# Editing a minibinder against a PAC domain-containing protein from Sphingomonadaceae

Target sequence: MTNTLIYAPGIITSSPVERVGDDVPPATALPGLPARWWCDLSDDSLRWEHGVFDLFGIARGQRLDRRAIVEMYAAPSRDLLDHLRSTAIATRGSFTFEAEIVRPDGAMRWMRVVADTVATNGRTTHLYGTKCDITHEMSAAVTVTATTA

Starting binder: MSELEREARELIRGMSASGLEVLQRLLRRLRRSVGDGARRERKFRQILQAIARNDPEPNASPRRSEDELADFLADFFRRRRR

The two are predicted to dock like this:
Amino acid sequence: MTNTLIYAPGIITSSPVERVGDDVPPATALPGLPARWWCDLSDDSLRWEHGVFDLFGIARGQRLDRRAIVEMYAAPSRDLLDHLRSTAIATRGSFTFEAEIVRPDGAMRWMRVVADTVATNGRTTHLYGTKCDITHEMSAAVTVTATTA
Amino acid sequence: MSELEREARELIRGMSASGLEVLQRLLRRLRRSVGDGARRERKFRQILQAIARNDPEPNASPRRSEDELADFLADFFRRRRR
């Protein structure tokens, strides 16, 4: 059977993002490296690489509750996520979009979310992908226009 | 007509019904937000492109009249009549 490896959490833990110190100084802060995430649709459980905890500003290894995490999305980003996620689940598709989140300490971040699906017997069972801090991209574009008063 | 408005009309014309419903809801939320016009336009384009980029059925029955498109975009391009 070619589909026995439907869920591969070991791939996530065995292929973590290389966290070597890149000495290239970014314009504002170290750019967020893409970090992996998974969601099991049977119970909405989440599994994150450490970089996703850092992006959301919560303690690494903290217990994850998908509903609580989604509350950290700004409302327009939450609505967009709900649409894209539901569509991908229904169609066994994928999506990429930029979302705004607010950390527990009130700091706002932009992230690029990449998501794909895993299906068994024609039914989507998991979502997985990456999240990457892109706040520097959004701030740099605004700064270049110099429209702050 | 701005470049953003032209882009929006092209993308909306080909959107699925579900994508358009979400776009409309998000545009109403953006209309209520406080901010300068440039920031609103950047958020609008970001949302528009995200929905269009991820639409599973583009070009599915694009029977949208120019009046429907104008109604959709009025709040962002100051074209809507009261």

All structures and binding outcomes here are computed by a model rather than measured.

## V22Y + R53I

Q: The starting binder is the first reference. Its Val22, in helix 2, rests on the target's His83. Its Arg53, in helix 3, hydrogen-bonds to the target's Thr96 backbone and forms a salt bridge with Glu98. Is V22Y + R53I a predicted upgrade or downgrade?

A: A large downgrade, and the candidate cannot be placed reliably. Tyrosine may crowd the target's His83, while isoleucine cannot make arginine's polar contacts. Either could be responsible.

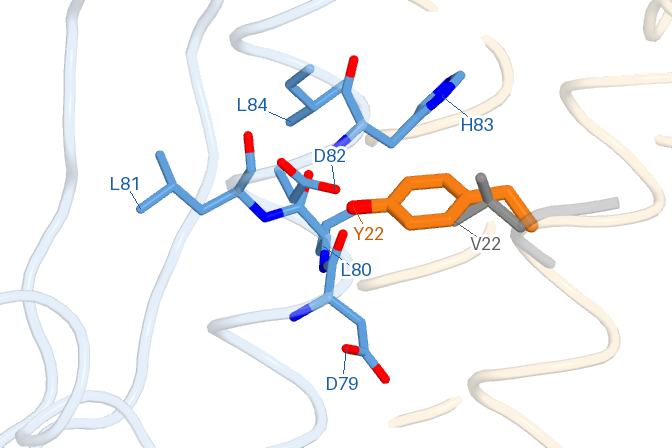
V22Y, overlaid on the reference pose near the target's Asp79, Leu80 and His83, with the old side chain gray, the new one orange and target residues blue. These views use one predicted model apiece and draw its polar contacts as dashes; a bond that most other predictions lack is treated as absent in the text.

## V22L + R29N

Q: Binder Val22 touches the target's His83, and binder Arg29, also in helix 2, pairs with the target's Asp79. With V22L + R29N, is predicted binding tighter, looser or the same?

A: Looser, with no dependable pose. Neutral asparagine cannot keep the salt bridge, and leucine may be too large for its spot.

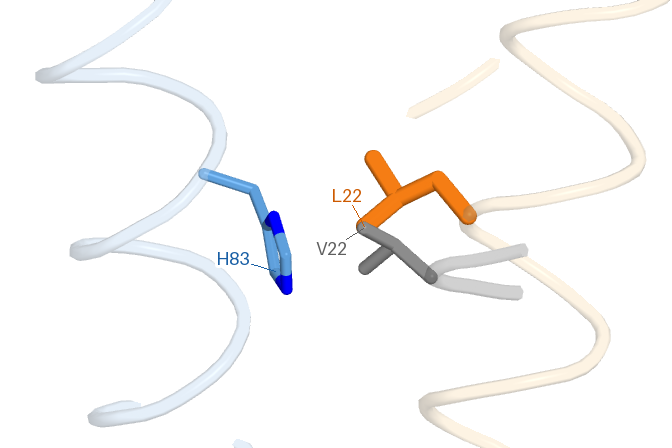
V22L beside the target's His83.

## V22L + R25Y

Q: Binder Val22 lies against the target's His83, while binder Arg25, a turn along, has no lasting contact. Does V22L + R25Y earn a prediction of better, worse or tie?

A: Much worse, and the pose is again uncertain. Every candidate that enlarges binder position 22 has lost ground, which suggests limited room, though each had a second edit.

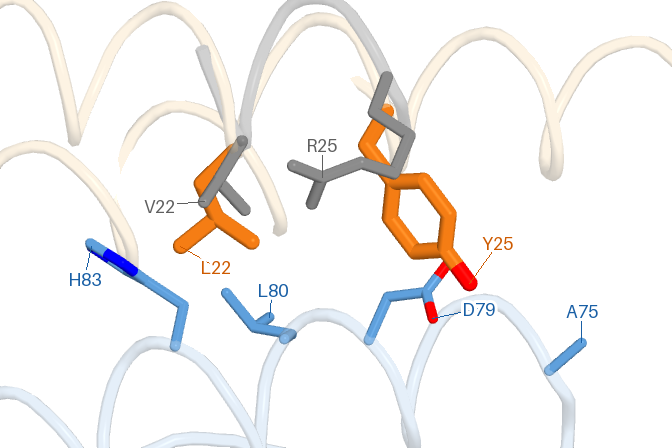
V22L + R25Y, overlaid on the reference pose near the target's Asp79, Leu80 and His83.

## A50L + R53G

Q: In helix 3, binder Ala50 sits on the target's Leu80, and binder Arg53 engages the target's Thr96 and Glu98. How would predicted binding shift with A50L + R53G?

A: It would likely weaken greatly, and no convincing pose emerges. Leucine may not fit where alanine did. Glycine gives up the salt bridge and also tends to destabilize helices.

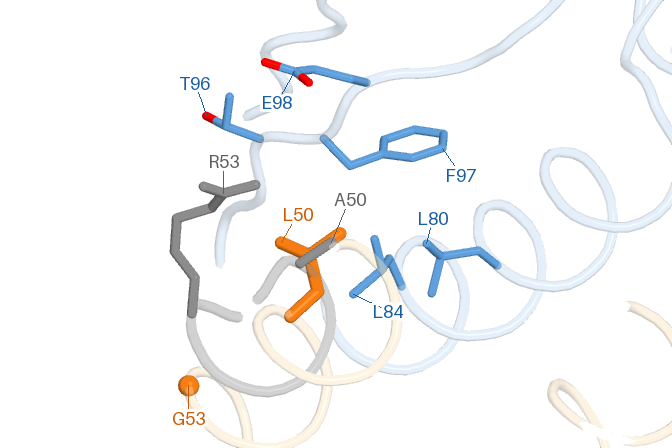
A50L + R53G with the target's Leu80, Leu84, Thr96 and Glu98.

## V22A

Q: Binder Val22 contacts the target's His83. Is the target expected to be bound less tightly after V22A?

A: No, more tightly. Binder Ala22 still touches the target's His83. Alanine is smaller and favors helices more than valine, so it may let helix 2 settle more comfortably, consistent with the larger residues' poor showing. This candidate becomes the reference.

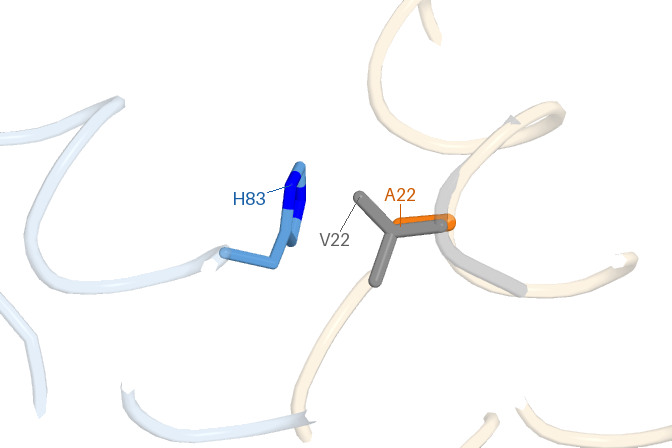
V22A by the target's His83, with the earlier binder overlaid on the new pose.

## S33E

Q: Binder Ser33, at the end of helix 2, has no regular contact with the target. Is S33E a predicted upgrade or downgrade?

A: Neither; a sideways move. The glutamate only grazes the target's Pro76, which offers its charge no partner. The reference stands.

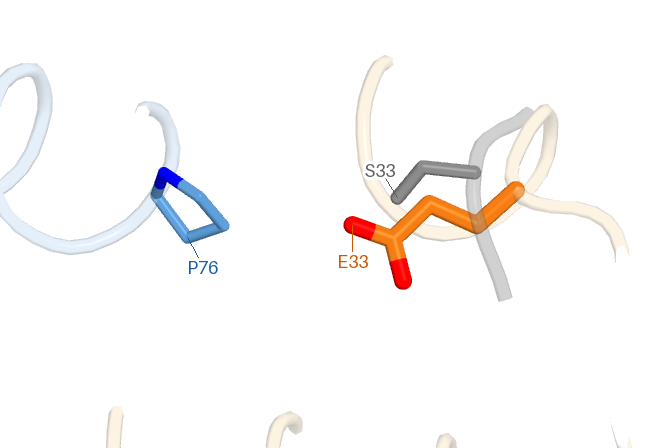
S33E near the target's Pro76.

## Q46R + I51S

Q: In helix 3, binder Gln46 hydrogen-bonds to the target's Glu98 backbone and leans on Trp110. Binder Ile51 meets the target's Leu80 and His83. Does Q46R + I51S make modelled binding tighter, looser or the same?

A: Much looser, without a trustworthy pose. Serine removes a hydrophobic contact, and the longer, charged arginine may not reproduce glutamine's fit. Their effects cannot be separated.

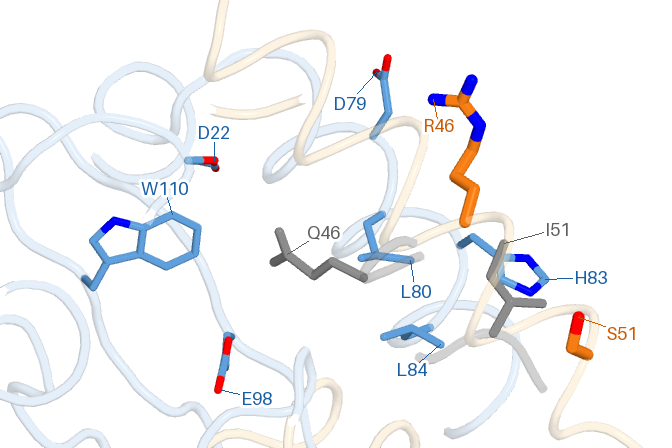
Q46R + I51S, overlaid on the reference pose near the target's Leu80, His83, Glu98 and Trp110.

## R39Q + R53A

Q: In this reference, binder Arg39, early in helix 3, has no steady partner, and binder Arg53 just brushes the target's Thr96. Is R39Q + R53A predicted to be better, worse or a tie?

A: Worse. Neither new residue holds a target contact. So little is visibly lost that the contacts do not explain the drop.

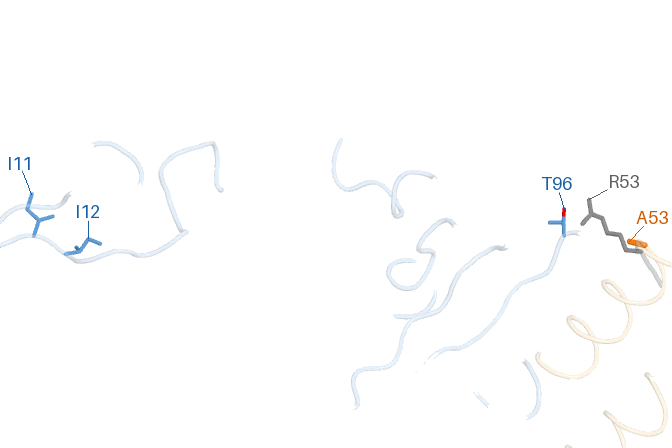
R53A near the target's Ile11, Ile12 and Thr96.

## R42H

Q: Binder Arg42, in helix 3, makes no consistent target contact. How would predicted binding shift with R42H?

A: It would probably not shift, so the edit is not kept. The histidine lies against the target's Trp110 and Met138, but a new contact need not bring a net gain.

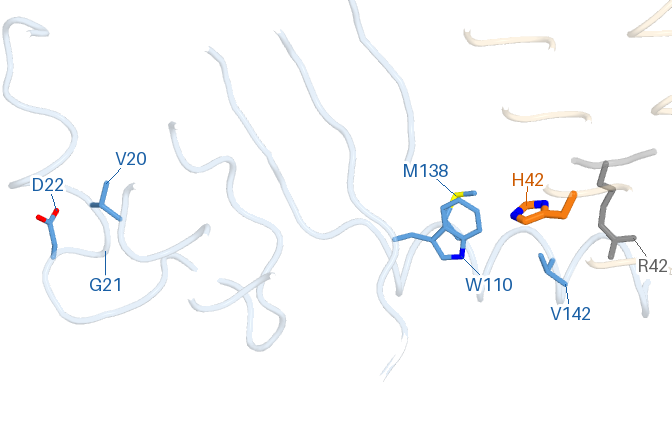
R42H with target residues including Trp110, Met138 and Val142.

## L23F + R78A

Q: Neither binder Leu23, in helix 2, nor binder Arg78, in helix 4, steadily touches the target. Is binding expected to be less tight after L23F + R78A?

A: No, far tighter. The new residues also stay off the target, but the interface changes. Binder Arg25 gains a hydrogen bond to the target's His83, binder Gln46 gains one to the target's Ser77, and binder Leu30 reaches the target's Pro76. Binder Pro56 leaves the target's Thr91.

Altered packing within the binder may reposition its helices, though neither edit can be credited alone. Both enter the new reference.

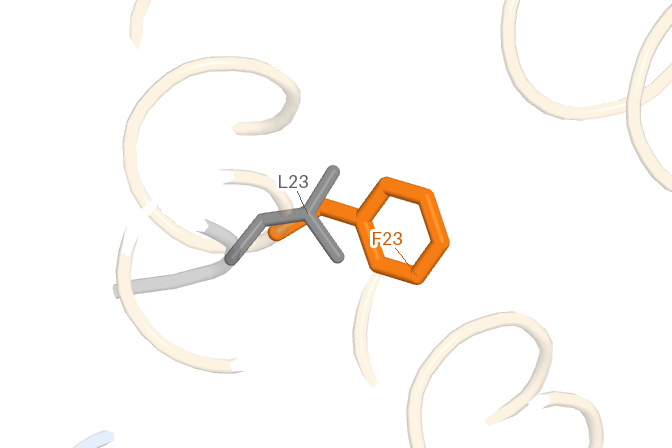
L23F, with no target residue near enough to be drawn.

## S33E + A50S

Q: Binder Ser33 has no settled contact, and binder Ala50 rests on the target's Leu80. Is S33E + A50S a predicted upgrade or downgrade?

A: A large downgrade. Binder Glu33 presses on the target's Pro76, and binder Ser50 still meets Leu80. The binder loses its Arg25 bond to target His83, its Leu30 contact with target Pro76 and its Arg53 packing on target Thr96. Both edits put polar groups against nonpolar ones, so either might be costly.

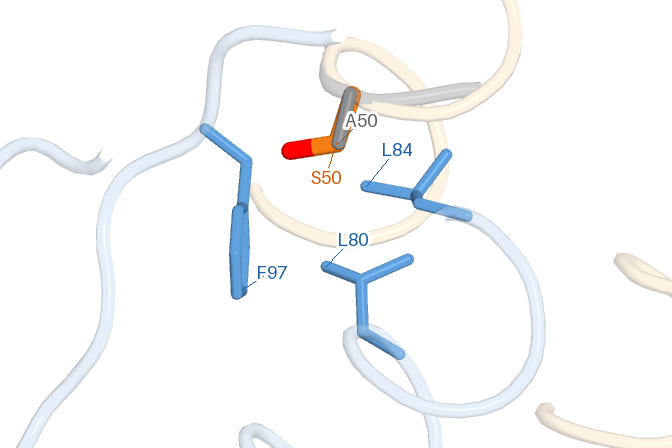
A50S with the target's Leu80, Leu84 and Phe97.

## L26F + I47V

Q: Binder Leu26, in helix 2, nestles against the target's Asp79, Leu80 and His83, which helix 3 flanks with binder Ile47 lightly touching Leu80. With L26F + I47V, is predicted binding tighter, looser or the same?

A: Much looser. Binder Val47 contacts the target's Leu80, but binder Phe26 trades leucine's partners for the target's Pro76. The binder's Arg25 and Gln46 lose their bonds to the target's His83 and Ser77. The ring may be too bulky for leucine's niche, though it is not tested alone.

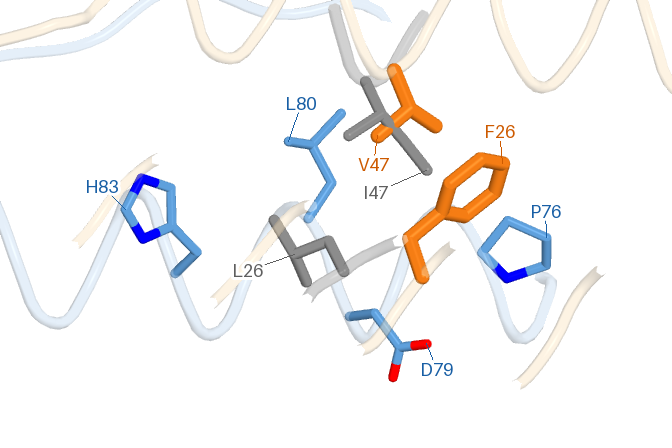
L26F + I47V with the target's Pro76, Asp79, Leu80 and His83.

## A17P + R29Y

Q: In helix 2, binder Ala17 is off the interface, and binder Arg29 forms a salt bridge with the target's Asp79. Is the prediction for A17P + R29Y better, worse or tie?

A: Worse. Binder Pro17 stays clear of the target, while binder Tyr29 spreads over the target's Ala75, Pro76 and Asp79. Binder Arg25 takes over the salt bridge but gives up its bond to target His83. That exchange may be unfavorable, or proline may disturb the helix.

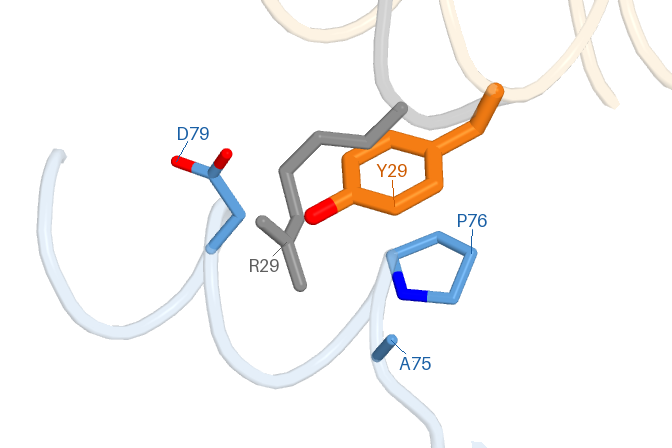
R29Y by the target's Ala75, Pro76 and Asp79, with the earlier binder overlaid on the new pose.

## R42K + Q46A

Q: Binder Arg42 now lies on the target's Trp110 and Met138. Binder Gln46 hydrogen-bonds to the target's Ser77 and Glu98 backbone, and touches Leu80 and Trp110. How would predicted binding shift with R42K + Q46A?

A: It would likely weaken sharply, and the pose becomes unreliable. Alanine cannot make glutamine's hydrogen bonds, while lysine lacks the flat end that suits arginine to aromatic surfaces.

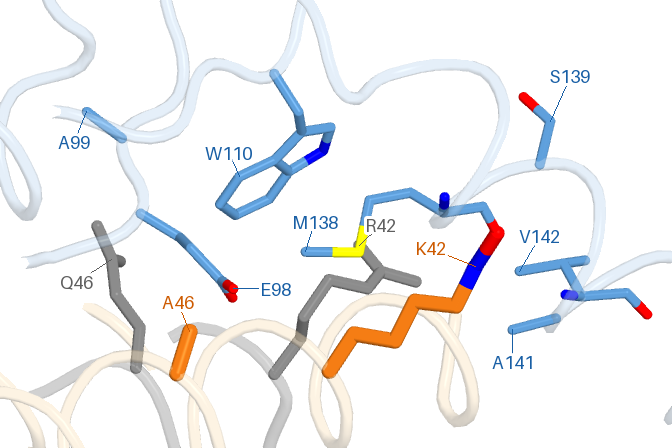
R42K + Q46A with the target's Glu98, Trp110 and Met138.

## R53F + N54H

Q: Binder Arg53 engages the target's Thr96 and Glu98. Binder Asn54 touches the target's Leu84 and Phe95 and hydrogen-bonds to the Thr96 backbone. Is the target expected to be held less tightly after R53F + N54H?

A: Yes, far less tightly. Binder His54 keeps asparagine's contacts, but binder Phe53 makes no lasting ones, and the bond from binder Arg25 to target His83 disappears. Losing Arg53's polar contacts is a plausible cause, though histidine may contribute.

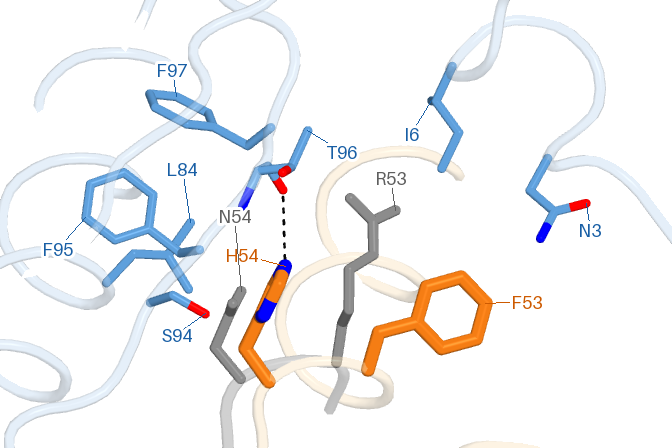
R53F + N54H with the target's Leu84, Phe95 and Thr96.

## S33E

Q: The reference now carries L23F + R78A, and its Ser33 still has no steady target contact. Is S33E on this background a predicted upgrade or downgrade?

A: A large downgrade. Binder Glu33 settles on the target's Pro76, binder Leu30 loses its contact there, and binder Arg25 releases the target's His83. Glutamate may disrupt an arrangement that the earlier reference lacked, which would explain why it was harmless then. It could also account for the S33E + A50S result, leaving the effect of A50S unknown.

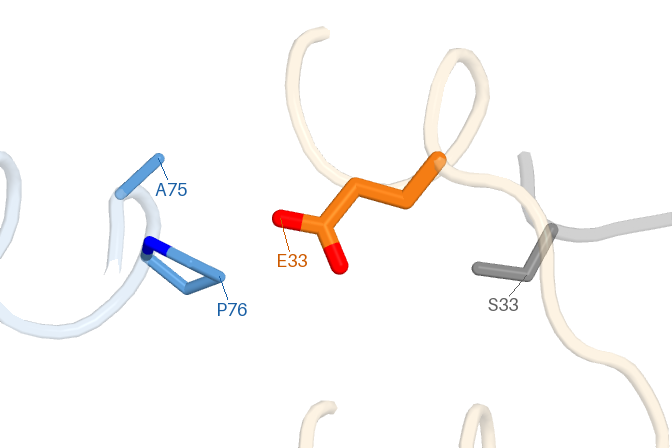
S33E beside the target's Ala75 and Pro76.

## R42V + Q46K

Q: Binder Arg42 covers the target's Trp110 and Met138, and binder Gln46 hydrogen-bonds to the target's Ser77 and Glu98 backbone. Does R42V + Q46K leave modelled binding tighter, looser or the same?

A: Much looser. Binder Val42 touches the target's Val142 instead. Binder Lys46 meets the target's Glu98 and Met138 without those hydrogen bonds, and comes close to the target's Arg112. Repulsion between the positive charges may add to the loss, and helix 2's contacts shift too.

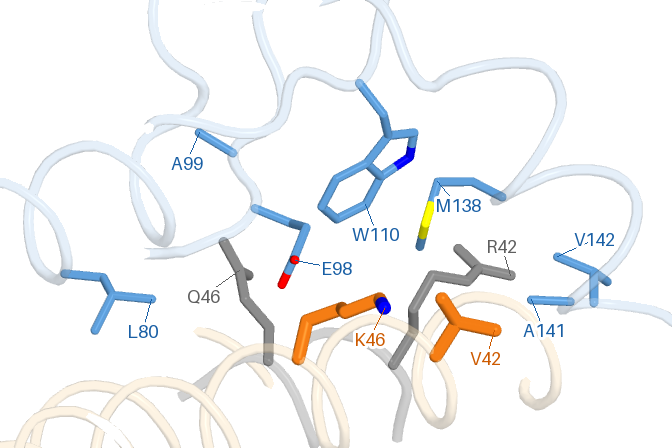
R42V + Q46K with the target's Glu98, Trp110, Met138 and Val142.

## R40Q + K43F

Q: In helix 3, binder Arg40 has no regular target contact, and binder Lys43 forms a salt bridge with the target's Glu100. Is R40Q + K43F predicted to be better, worse or a tie?

A: Better. Binder Gln40 stays off the target, while binder Phe43 fits against the target's Ala74, Pro76, Glu100 and Trp110. Binder Arg39 picks up the salt bridge to Glu100, and binder Val34 reaches the target's Pro76, although binder Gln46 loses its hydrogen bonds.

Covering this largely nonpolar patch while keeping a partner for the acid plausibly explains the gain, but K43F is not tested alone. The pair is carried into the reference.

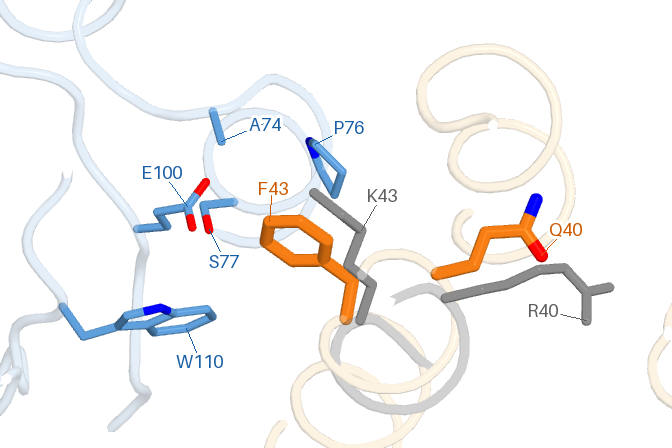
R40Q + K43F with the target's Ala74, Pro76, Glu100 and Trp110.

## F43W

Q: Binder Phe43 contacts the target's Ala74, Pro76, Glu100 and Trp110. How would predicted binding shift with F43W?

A: It would likely weaken. Tryptophan keeps those partners and adds a hydrogen bond to the target's Glu100, but binder Val34 comes off the target's Pro76. The larger ring may push the neighboring binder loop away.

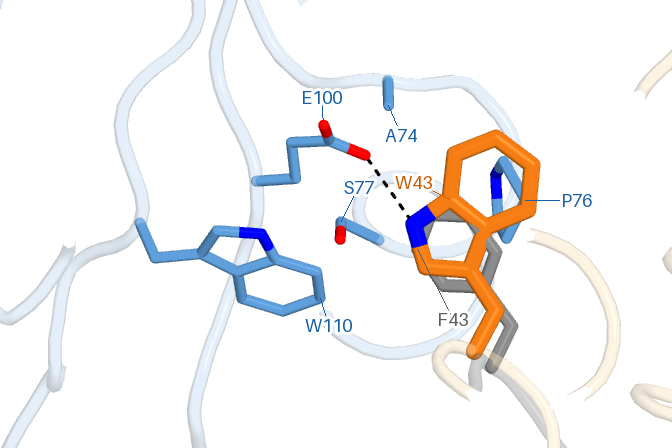
F43W with the target's Ala74, Pro76, Glu100 and Trp110.

## The final design and what the target favors

The best design carries V22A, L23F, R40Q, K43F and R78A. It is predicted to bind far better than the starting binder, and its interface is modelled with confidence.

Final binder: MSELEREARELIRGMSASGLEAFQRLLRRLRRSVGDGARQERFFRQILQAIARNDPEPNASPRRSEDELADFLADFFARRRR

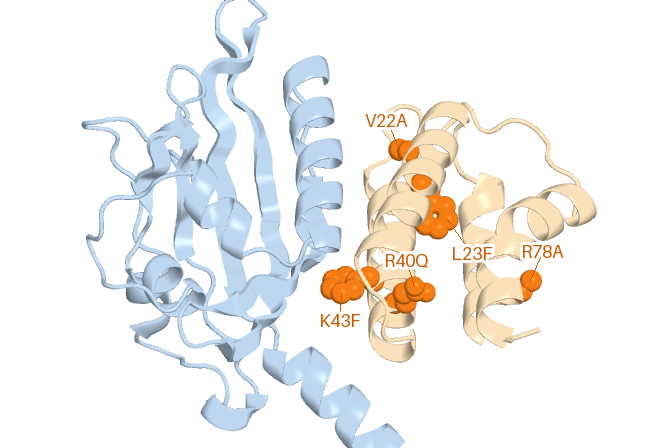
The final complex, with the target pale blue, the binder pale orange and side chains changed from the start as orange spheres.

Along binder helix 2, the predictions favor a small Ala22 and a hydrogen-bonding Arg25 at the target's His83, Leu26 against the target's Leu80, and a positive Arg29 opposite the target's Asp79. Nonpolar binder residues Leu30 and Val34 cover the target's Pro76.

Along helix 3, they favor binder Phe43 between the target's Pro76 and Trp110, with binder Arg39 pairing with target Glu100. Binder Arg42 and neutral Gln46 lie on the target's Trp110, and compact binder Ala50 on its Leu80. Binder Arg53 and Asn54 supply hydrogen bonds to the target's Thr96 backbone, with Arg53 also pairing with target Glu98. Away from the interface, the binder's L23F + R78A pair is worth keeping.

The clearest things to avoid in the binder are glutamate at 33, once Leu30 sits on the target's Pro76, and tryptophan in place of Phe43. With less certainty, because the edits came in pairs, the predictions also disfavor extra bulk at 22, 26 or 50, positive charge at 46, and replacing Arg29 or Arg53.